Target, an antibiotic biosynthesis monooxygenase from Bacillota: MIKVVAKAKLKPGIAVEDYLVQARELVAETRKEEGCITYALHQDINDPSVVTMLEEWVDEEALNRHGQAEHVKRIVPGLKELRESSEINIYKEVE

Starting nanobody, numbered sequentially along the chain: QVQLQESGGGLVQPGGSLRLSCAASGFTSNILSMSWVRQAPGEGREWVSAILNVYDTTYYADSVKGRFTIARDNVKNTLYLLMDSLKSDDTAVYYCARSTSLGIRSEEGVIWGQGTQVTVSS

Predicted starting complex, target first:
């Protein structure tokens, strides 16, 4: 099982709701993918311009297929234009 | 079978720049990461930089951060390393690699290129 923490800081002056509308479509489509366990959008409770996708995938191959998915290619470029910065970390569980 | 060929190496003065290219030919399997590794004369291999297929996440060794940039062109099936502010310590044979793992430090199942020489000398 692979976990992903994809944190983004939105550009100053961006209407956060414009980002969330597009991101919710990404969530809805991604949850239909084979091998997607969890894909959920979160907002920092103390900084509304910080949004994070918390993800769980069955394996590395499932995550790779997600990166090539049509909905990702269609939606993600528009989301990237609204971000000031991002940090993506990919984790395996330590037992 | 995938074949990797590096190019763009050469002789350059300290402070100079080079762009390395790594062209892939042949059919592609489930490639999850691509990387640059270098080997100086008499030294072991040193991992330099990597890019993941997913999210285009990039990683750099501390010795090259802020000076080198990894990039890829999926249309040309080519991996790049832009090297700026070159130092004599950057002198090495540079290899590109492709892997079926998201673990950038894994060398199991890695496909290597032939290497290209970079020499930084005044």
């Amino acid at each position: 099982m692979i976990k992903v923490v994809a944190k983004a800081k939105l550009k100053p002056g961006i209407a956060v709701e414009d980002y969330l509308v597009q991101a919710r479509e990404l969530v809805a489509e991604t949850r239909k993918e084979e091998g997607c366990i969890t894909y959920a959008l979160h907002q920092d409770i103390n900084d509304p311009s910080v949004v994070t996708m918390l993800e769980e995938w069955v394996d590395e191959e499932a995550l790779n297929r997600h990166g090539q998915a049509e909905h990702v290619k269609r939606i993600v470029p528009g989301l990237k234009e609204l971000r000031e910065s991002s940090e993506i970390n990919i984790y395996k569980e330590v037992e | 079978q995938v074949q990797l060929q590096e190019s763009g190496g050469g002789l350059v003065q300290p402070g100079g720049s080079l762009r390395l290219s790594c062209a892939a030919s042949g059919f592609t399997s489930n490639i999850l990461s691509m990387s640059w590794v270098r080997q100086a004369p008499g030294e072991g291999r040193e991992w330099v930089s990597a890019i993941l297929n997913v999210y285009d996440t990039t990683y750099y060794a501390d010795s090259v951060k802020g000076r080198f940039t990894i990039a890829r062109d999926n249309v040309k099936n080519t991996l790049y390393l832009l090297m700026d502010s070159l130092k004599s310590d950057d002198t090495a044979v540079y290899y590109c690699a492709r892997s079926t793992s998201l673990g950038i430090r894994s060398e199991e199942g890695v496909i290597w290129g032939q290497g290209t020489q970079v020499t930084v000398s005044s």

Every structure below, and every gain, loss or tie, was computed rather than measured.

Judged against the starting nanobody, the first parent, Val54Tyr with Gly103Arg diminished predicted binding. Val54 in CDR2 had rested against the target's Leu63, while Gly103 in CDR3 only grazed its Glu60. The variant had no reliable pose, so crowding by the larger side chains was only a guess.

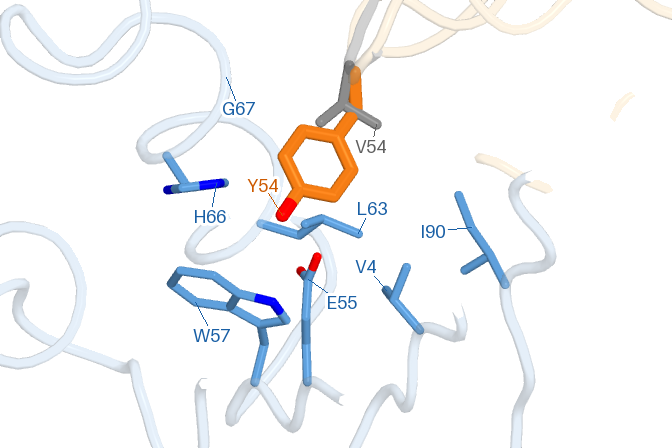
Val54Tyr overlaid on the parent's pose, with the old side chain gray, the new one orange, and target residues including Leu63 and His66 blue. The close-ups each come from a single predicted structure, whose polar contacts are dashed; the text goes by what most predictions agree on, which may be fewer bonds.

As a result of Tyr55Phe and Gly103Asn, predicted affinity held about level, and the parent stayed. Phenylalanine gave up tyrosine's hydrogen bond to target Glu55 and its contact with His66, but kept Leu63 and Ile88 and reached Val4 and Ile90. That hydrophobic packing may have offset the missing hydroxyl. Binder position 103 remained peripheral.

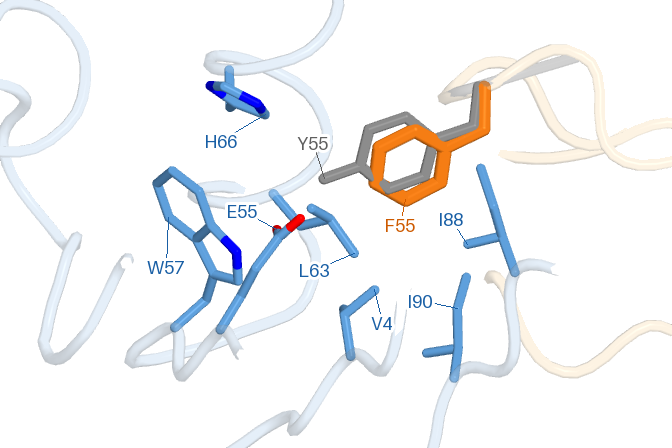
Tyr55Phe among target residues Val4, Glu55, Leu63, Ile88 and Ile90.

My read on the prediction for Asn53Gln with Val54Phe: a loss in affinity. Asn53 had hydrogen-bonded to target Asn64, right beside the valine's contact with Leu63. Both replacements were larger and perhaps fitted poorly, though the model could not place this variant with confidence.

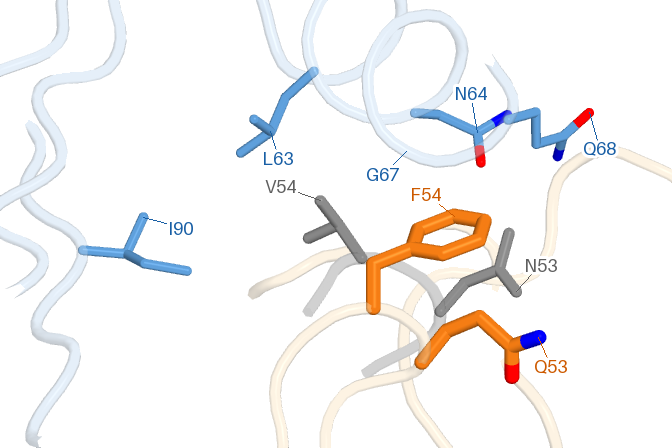
Val54Phe and Asn53Gln near target Leu63, Asn64 and Gly67.

When Tyr55Met and Ser101Lys were introduced, modelled binding weakened sharply, and no dependable pose emerged. Ser101 had only brushed target Glu60, whereas Tyr55 had been well engaged. I suspected the loss of the ring, since flexible methionine offers no broad, flat face, but the lysine could also have contributed.

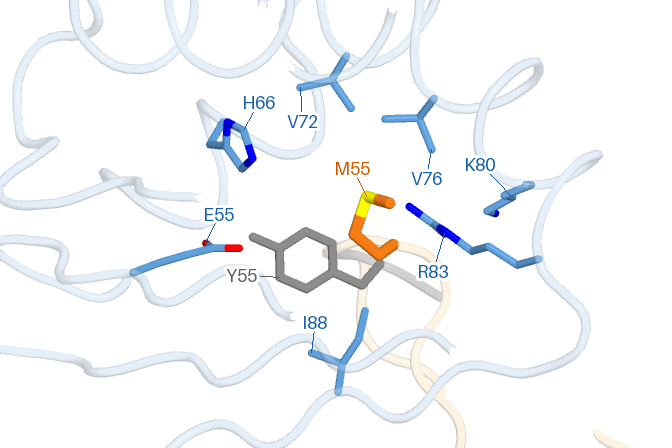
Tyr55Met with target Glu55, His66, Lys80 and Ile88.

Val54Gln and Tyr55Trp made a poorer predicted binder than the parent. Glutamine put a polar amide where valine had met target Leu63, and tryptophan replaced the tyrosine bonded to target Glu55 with a bulkier ring system. Either could have hurt, and the new contacts were too uncertain to read.

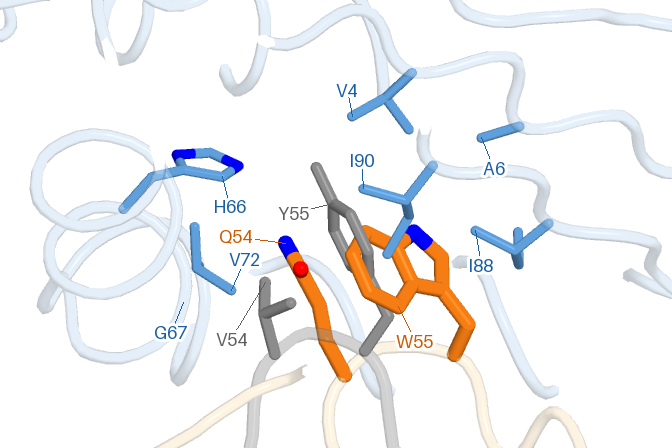
Tyr55Trp and Val54Gln with target Val4, His66, Ile88 and Ile90.

Compared with the parent, Ile31Leu, Tyr55Val and Leu102Tyr greatly diminished predicted binding. Ile31 had skimmed target Asn64, and Leu102 had held target Glu60 through packing and a backbone hydrogen bond. No convincing complex formed in the model. Valine was plausibly too short to fill Tyr55's space, although this trial could not separate the three mutations.

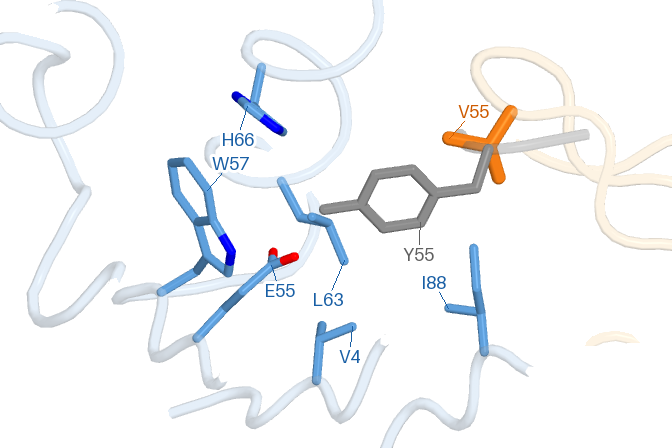
Tyr55Val overlaid on the parent's pose, with target Glu55, Leu63, His66 and Ile88.

As a result of Asn53Leu and Val54Ile, computed affinity decreased. Leucine resembles asparagine in size, but its side chain cannot hydrogen-bond to target Asn64, while isoleucine added bulk at the position facing target Leu63. With the pose unresolved, both explanations remained tentative.

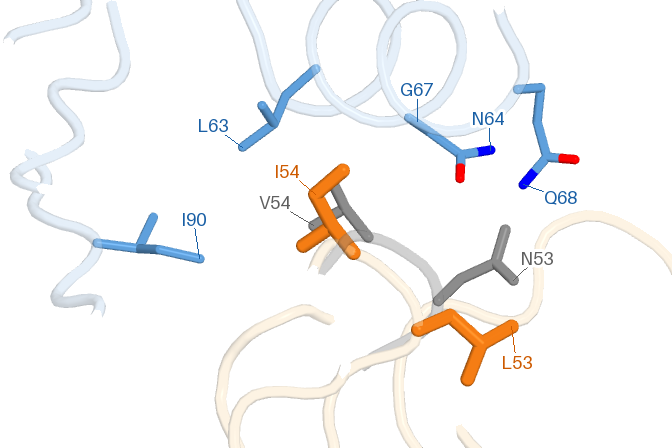
Val54Ile and Asn53Leu near target Leu63 and Asn64.

My read on Asn53Tyr, Val54Leu and Ser101Gln: a predicted loss in affinity. The binder's partners for target Asn64 and Leu63 were again replaced together, along with the serine near Glu60, and no trustworthy pose resulted. This stretch of CDR2 seemed to prefer its small original residues.

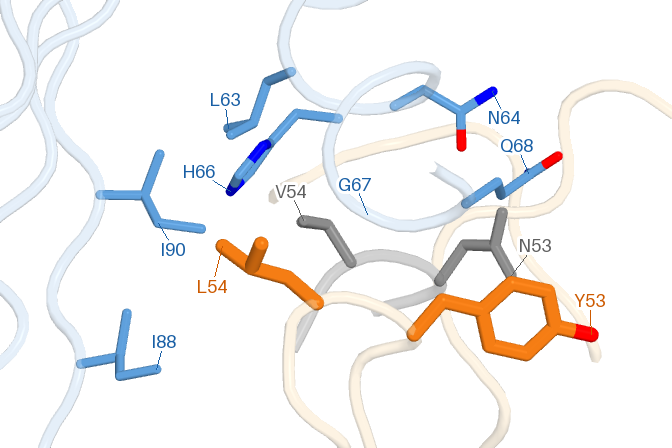
Val54Leu and Asn53Tyr with target Leu63, Asn64, His66 and Gly67.

When Leu32Phe and Leu102Phe were introduced, predicted binding improved, and this variant became the parent. Phe32 in CDR1 kept leucine's contacts with target Glu60 and Asn64 and added Glu61. Phe102 retained its packing and backbone hydrogen bond at target Glu60 while extending to Leu63, Asn64 and Ile90. Binder Tyr55 lost contact with Leu63. The broader rings probably covered the target's helix better, since even polar residues offer carbon atoms to lie against, but neither ring could be credited alone.

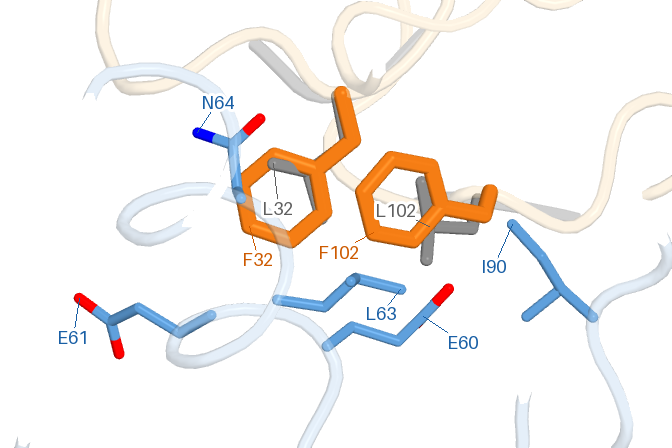
Leu102Phe and Leu32Phe with target Glu60, Glu61, Leu63, Asn64 and Ile90.

Asn53Pro and Phe102Leu gave a poorer predicted binder than this parent. Proline lost the hydrogen bond to target Asn64, and the pose shifted. Leu102 ended up merely brushing target Asn89 and Tyr91, and Phe32 lost its helix contacts. New packing by binder Ile31 on target Glu60 and Leu63, and by binder Leu52 on Ile88, apparently did not compensate.

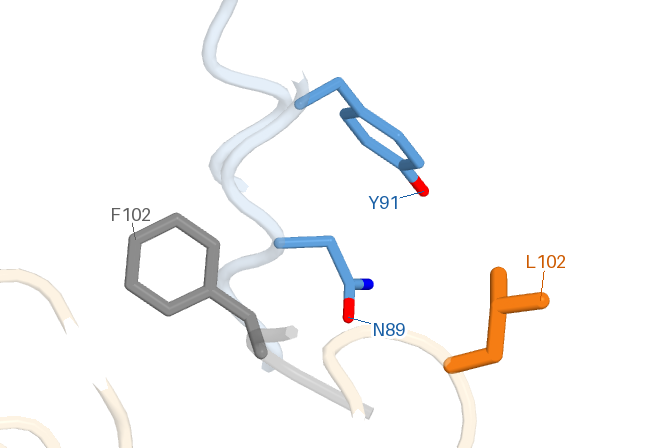
Phe102Leu near target Asn89 and Tyr91, with the parent overlaid on the new pose.

Judged against the parent, Leu52Thr, Tyr55Met and Phe102Tyr conferred far weaker predicted binding. In this parent, Tyr55 had hydrogen-bonded to target Glu55 and His66 and made a backbone hydrogen bond with Lys80, while Leu52 hardly reached target Ile90. The variant could not be placed reliably. Removing the ring at 55 or adding a hydroxyl at closely packed 102 could each have been costly.

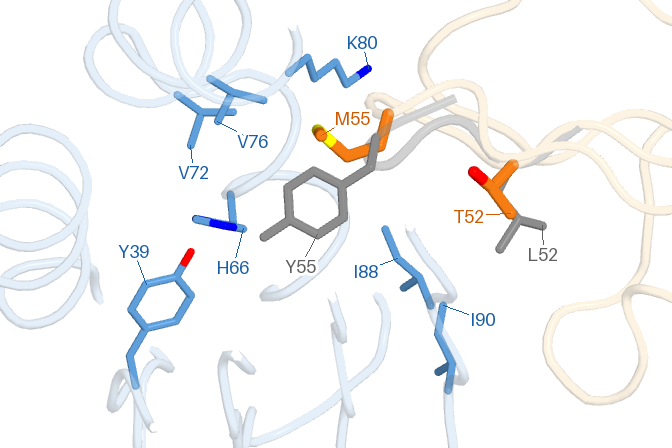
Tyr55Met and Leu52Thr overlaid on the parent's pose, with target His66, Lys80, Ile88 and Ile90.

As a result of Phe32His and Val54Phe, computed affinity fell steeply, with no clear pose. Histidine offered a smaller, more polar ring for target Glu60, Glu61 and Asn64. Phenylalanine at 54 had now appeared in two losses, hinting at limited room beside target Leu63.

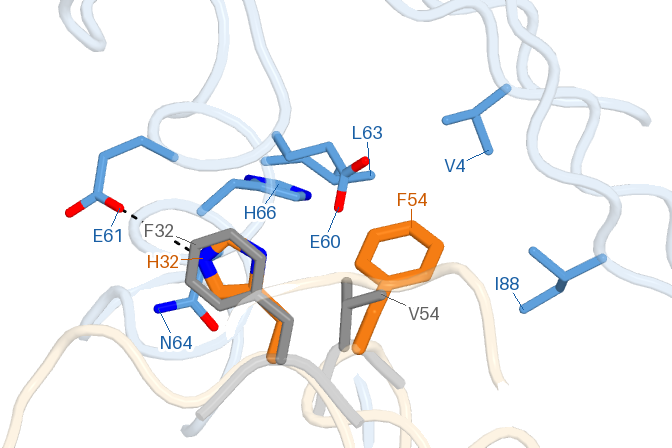
Val54Phe and Phe32His with target Glu60, Glu61, Leu63 and Asn64.

My read on Tyr55Leu with Ser101Asn: a large predicted loss in affinity. Ser101 had by now gained a hydrogen bond to target Glu60, so both mutations replaced bonded residues. The new contacts were unresolved, but every variant lacking an aromatic ring at 55 had fared very badly.

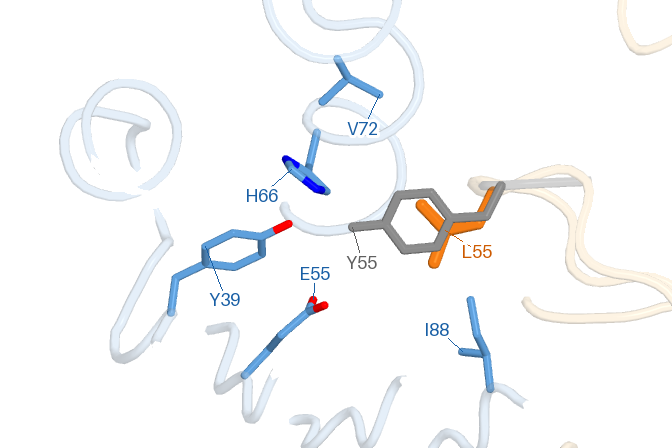
Tyr55Leu with target Tyr39, Glu55, His66 and Ile88.

When Ser29Asp and Asp56His went in, modelled binding improved, and both were carried forward. Neither original residue had made steady contact, and the replacements only grazed target Asn64 and Lys80, respectively. Binder Tyr55 traded its interactions with target His66 for packing against Val4, Leu63 and Ile90. That resettling may have mattered, as the mutated residues' own contacts explained little.

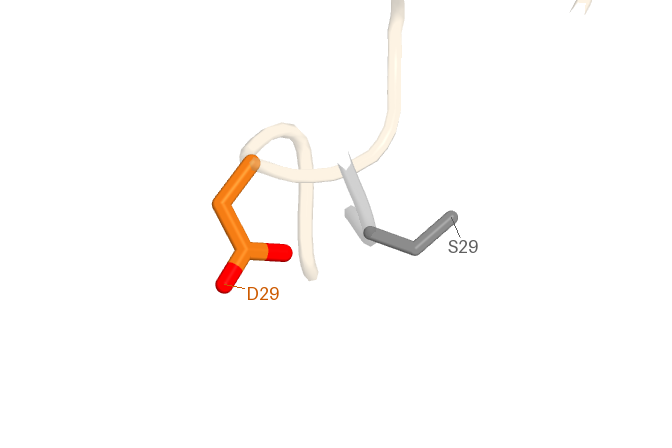
Ser29Asp, with the parent overlaid on the new pose and no target residue close enough to draw.

His56Asp, Thr57Ile and Gly103Asp made a better predicted binder, which became the parent. Threonine had scarcely reached target Ile88, whereas isoleucine settled against both Ile88 and Ile90, the latter no longer packed by binder Tyr55. Positions 56 and 103 stayed marginal, near target Lys80 and Glu60. Matching a hydrophobic side chain to that hydrophobic strand was the likeliest explanation, though it was not tested alone.

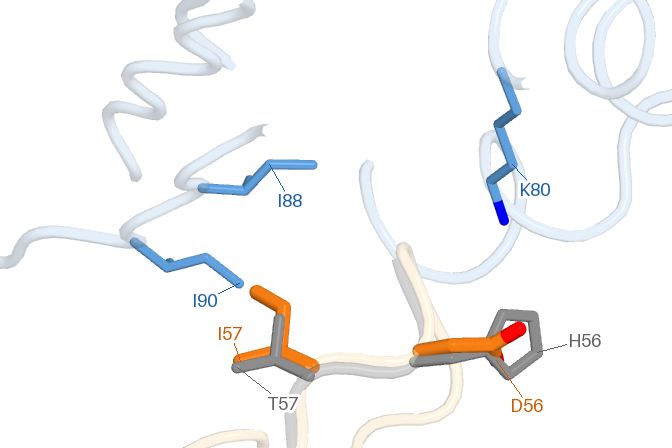
Thr57Ile and His56Asp with target Lys80, Ile88 and Ile90.

Relative to that parent, Phe32Leu with Asn53Pro diminished predicted binding. Leucine kept target Glu60 and Asn64 but lost Glu61, and proline dropped the hydrogen bond to Asn64. Binder Ser101 also lost its bond to Glu60, and Phe102 its packing against Asn64. Together these seemed to outweigh relief of a like-charge approach between binder Glu108 and target Glu60.

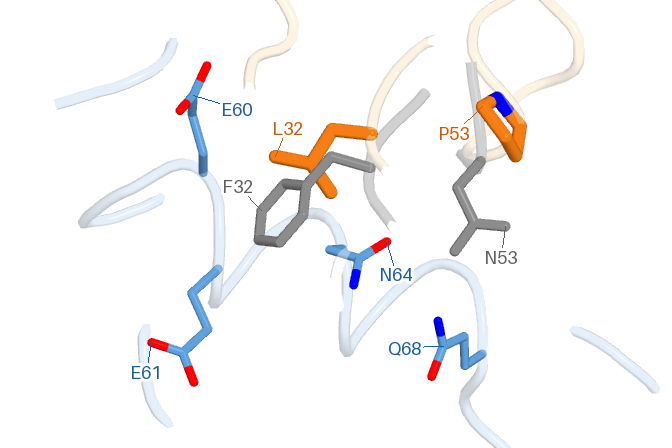
Phe32Leu and Asn53Pro with target Glu60, Glu61, Asn64 and Gln68.

As a result of Leu52Tyr, Asp56Ile and Phe102Ile, predicted affinity dropped heavily. Of the original residues, only Phe102 had been closely engaged, lying against target Glu60, Leu63 and Asn64. A branched isoleucine might not have covered that surface, but there was no credible pose to check.

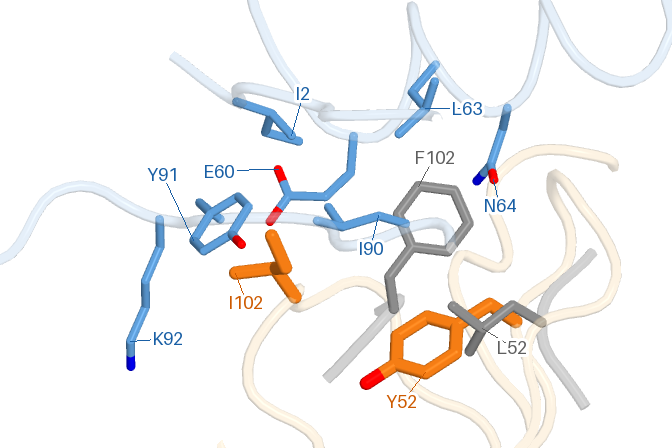
Phe102Ile and Leu52Tyr with target Glu60, Leu63, Asn64 and Ile90.

Leu52Pro and Phe102Asp produced a far poorer predicted binder, with no settled pose. Aspartate removed the ring and put a negative charge at the position facing target Glu60. Leu52 had only skimmed target Ile90, but proline there could have distorted CDR2.

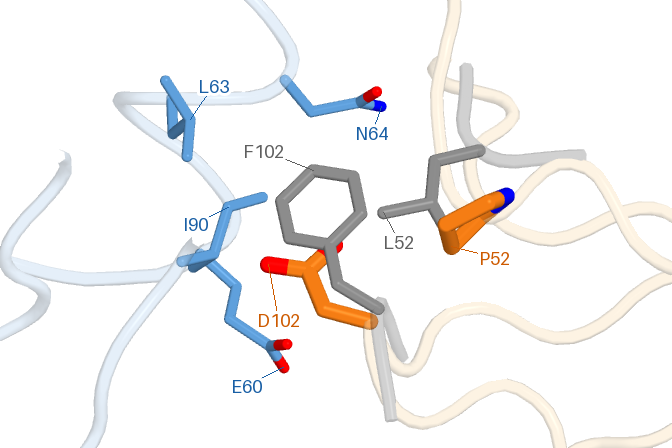
Phe102Asp and Leu52Pro overlaid on the parent's pose, with target Glu60, Leu63, Asn64 and Ile90.

The best design overall carried Ser29Asp, Leu32Phe, Thr57Ile, Leu102Phe and Gly103Asp. It was predicted to bind far better than the start, with moderate confidence in its modelled interface.

Final sequence: QVQLQESGGGLVQPGGSLRLSCAASGFTDNIFSMSWVRQAPGEGREWVSAILNVYDITYYADSVKGRFTIARDNVKNTLYLLMDSLKSDDTAVYYCARSTSFDIRSEEGVIWGQGTQVTVSS

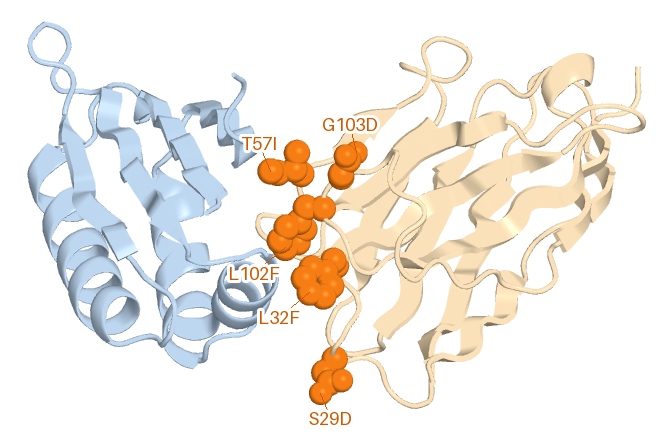
The final complex, with the target pale blue, the binder pale orange and side chains that differ from the start as orange spheres.

Overall, the predictions favored phenylalanines at binder positions 32 and 102, covering the target helix from Glu60 to Asn64, and a hydrophobic isoleucine at 57 against target Ile88 and Ile90. At 55 they favored a six-membered aromatic ring, with tyrosine bonding to target Glu55 and phenylalanine apparently tolerated. Small binder residues completed the interface: Asn53 bonded to target Asn64, Val54 rested on Leu63, and Ser101 bonded to Glu60.

The predictions disfavored variants that removed the ring at 55, enlarged 54, replaced Asn53 or Ser101, or exchanged either phenylalanine, even for another aromatic residue. Because mutations always came in groups, these preferences for individual positions remained inferences.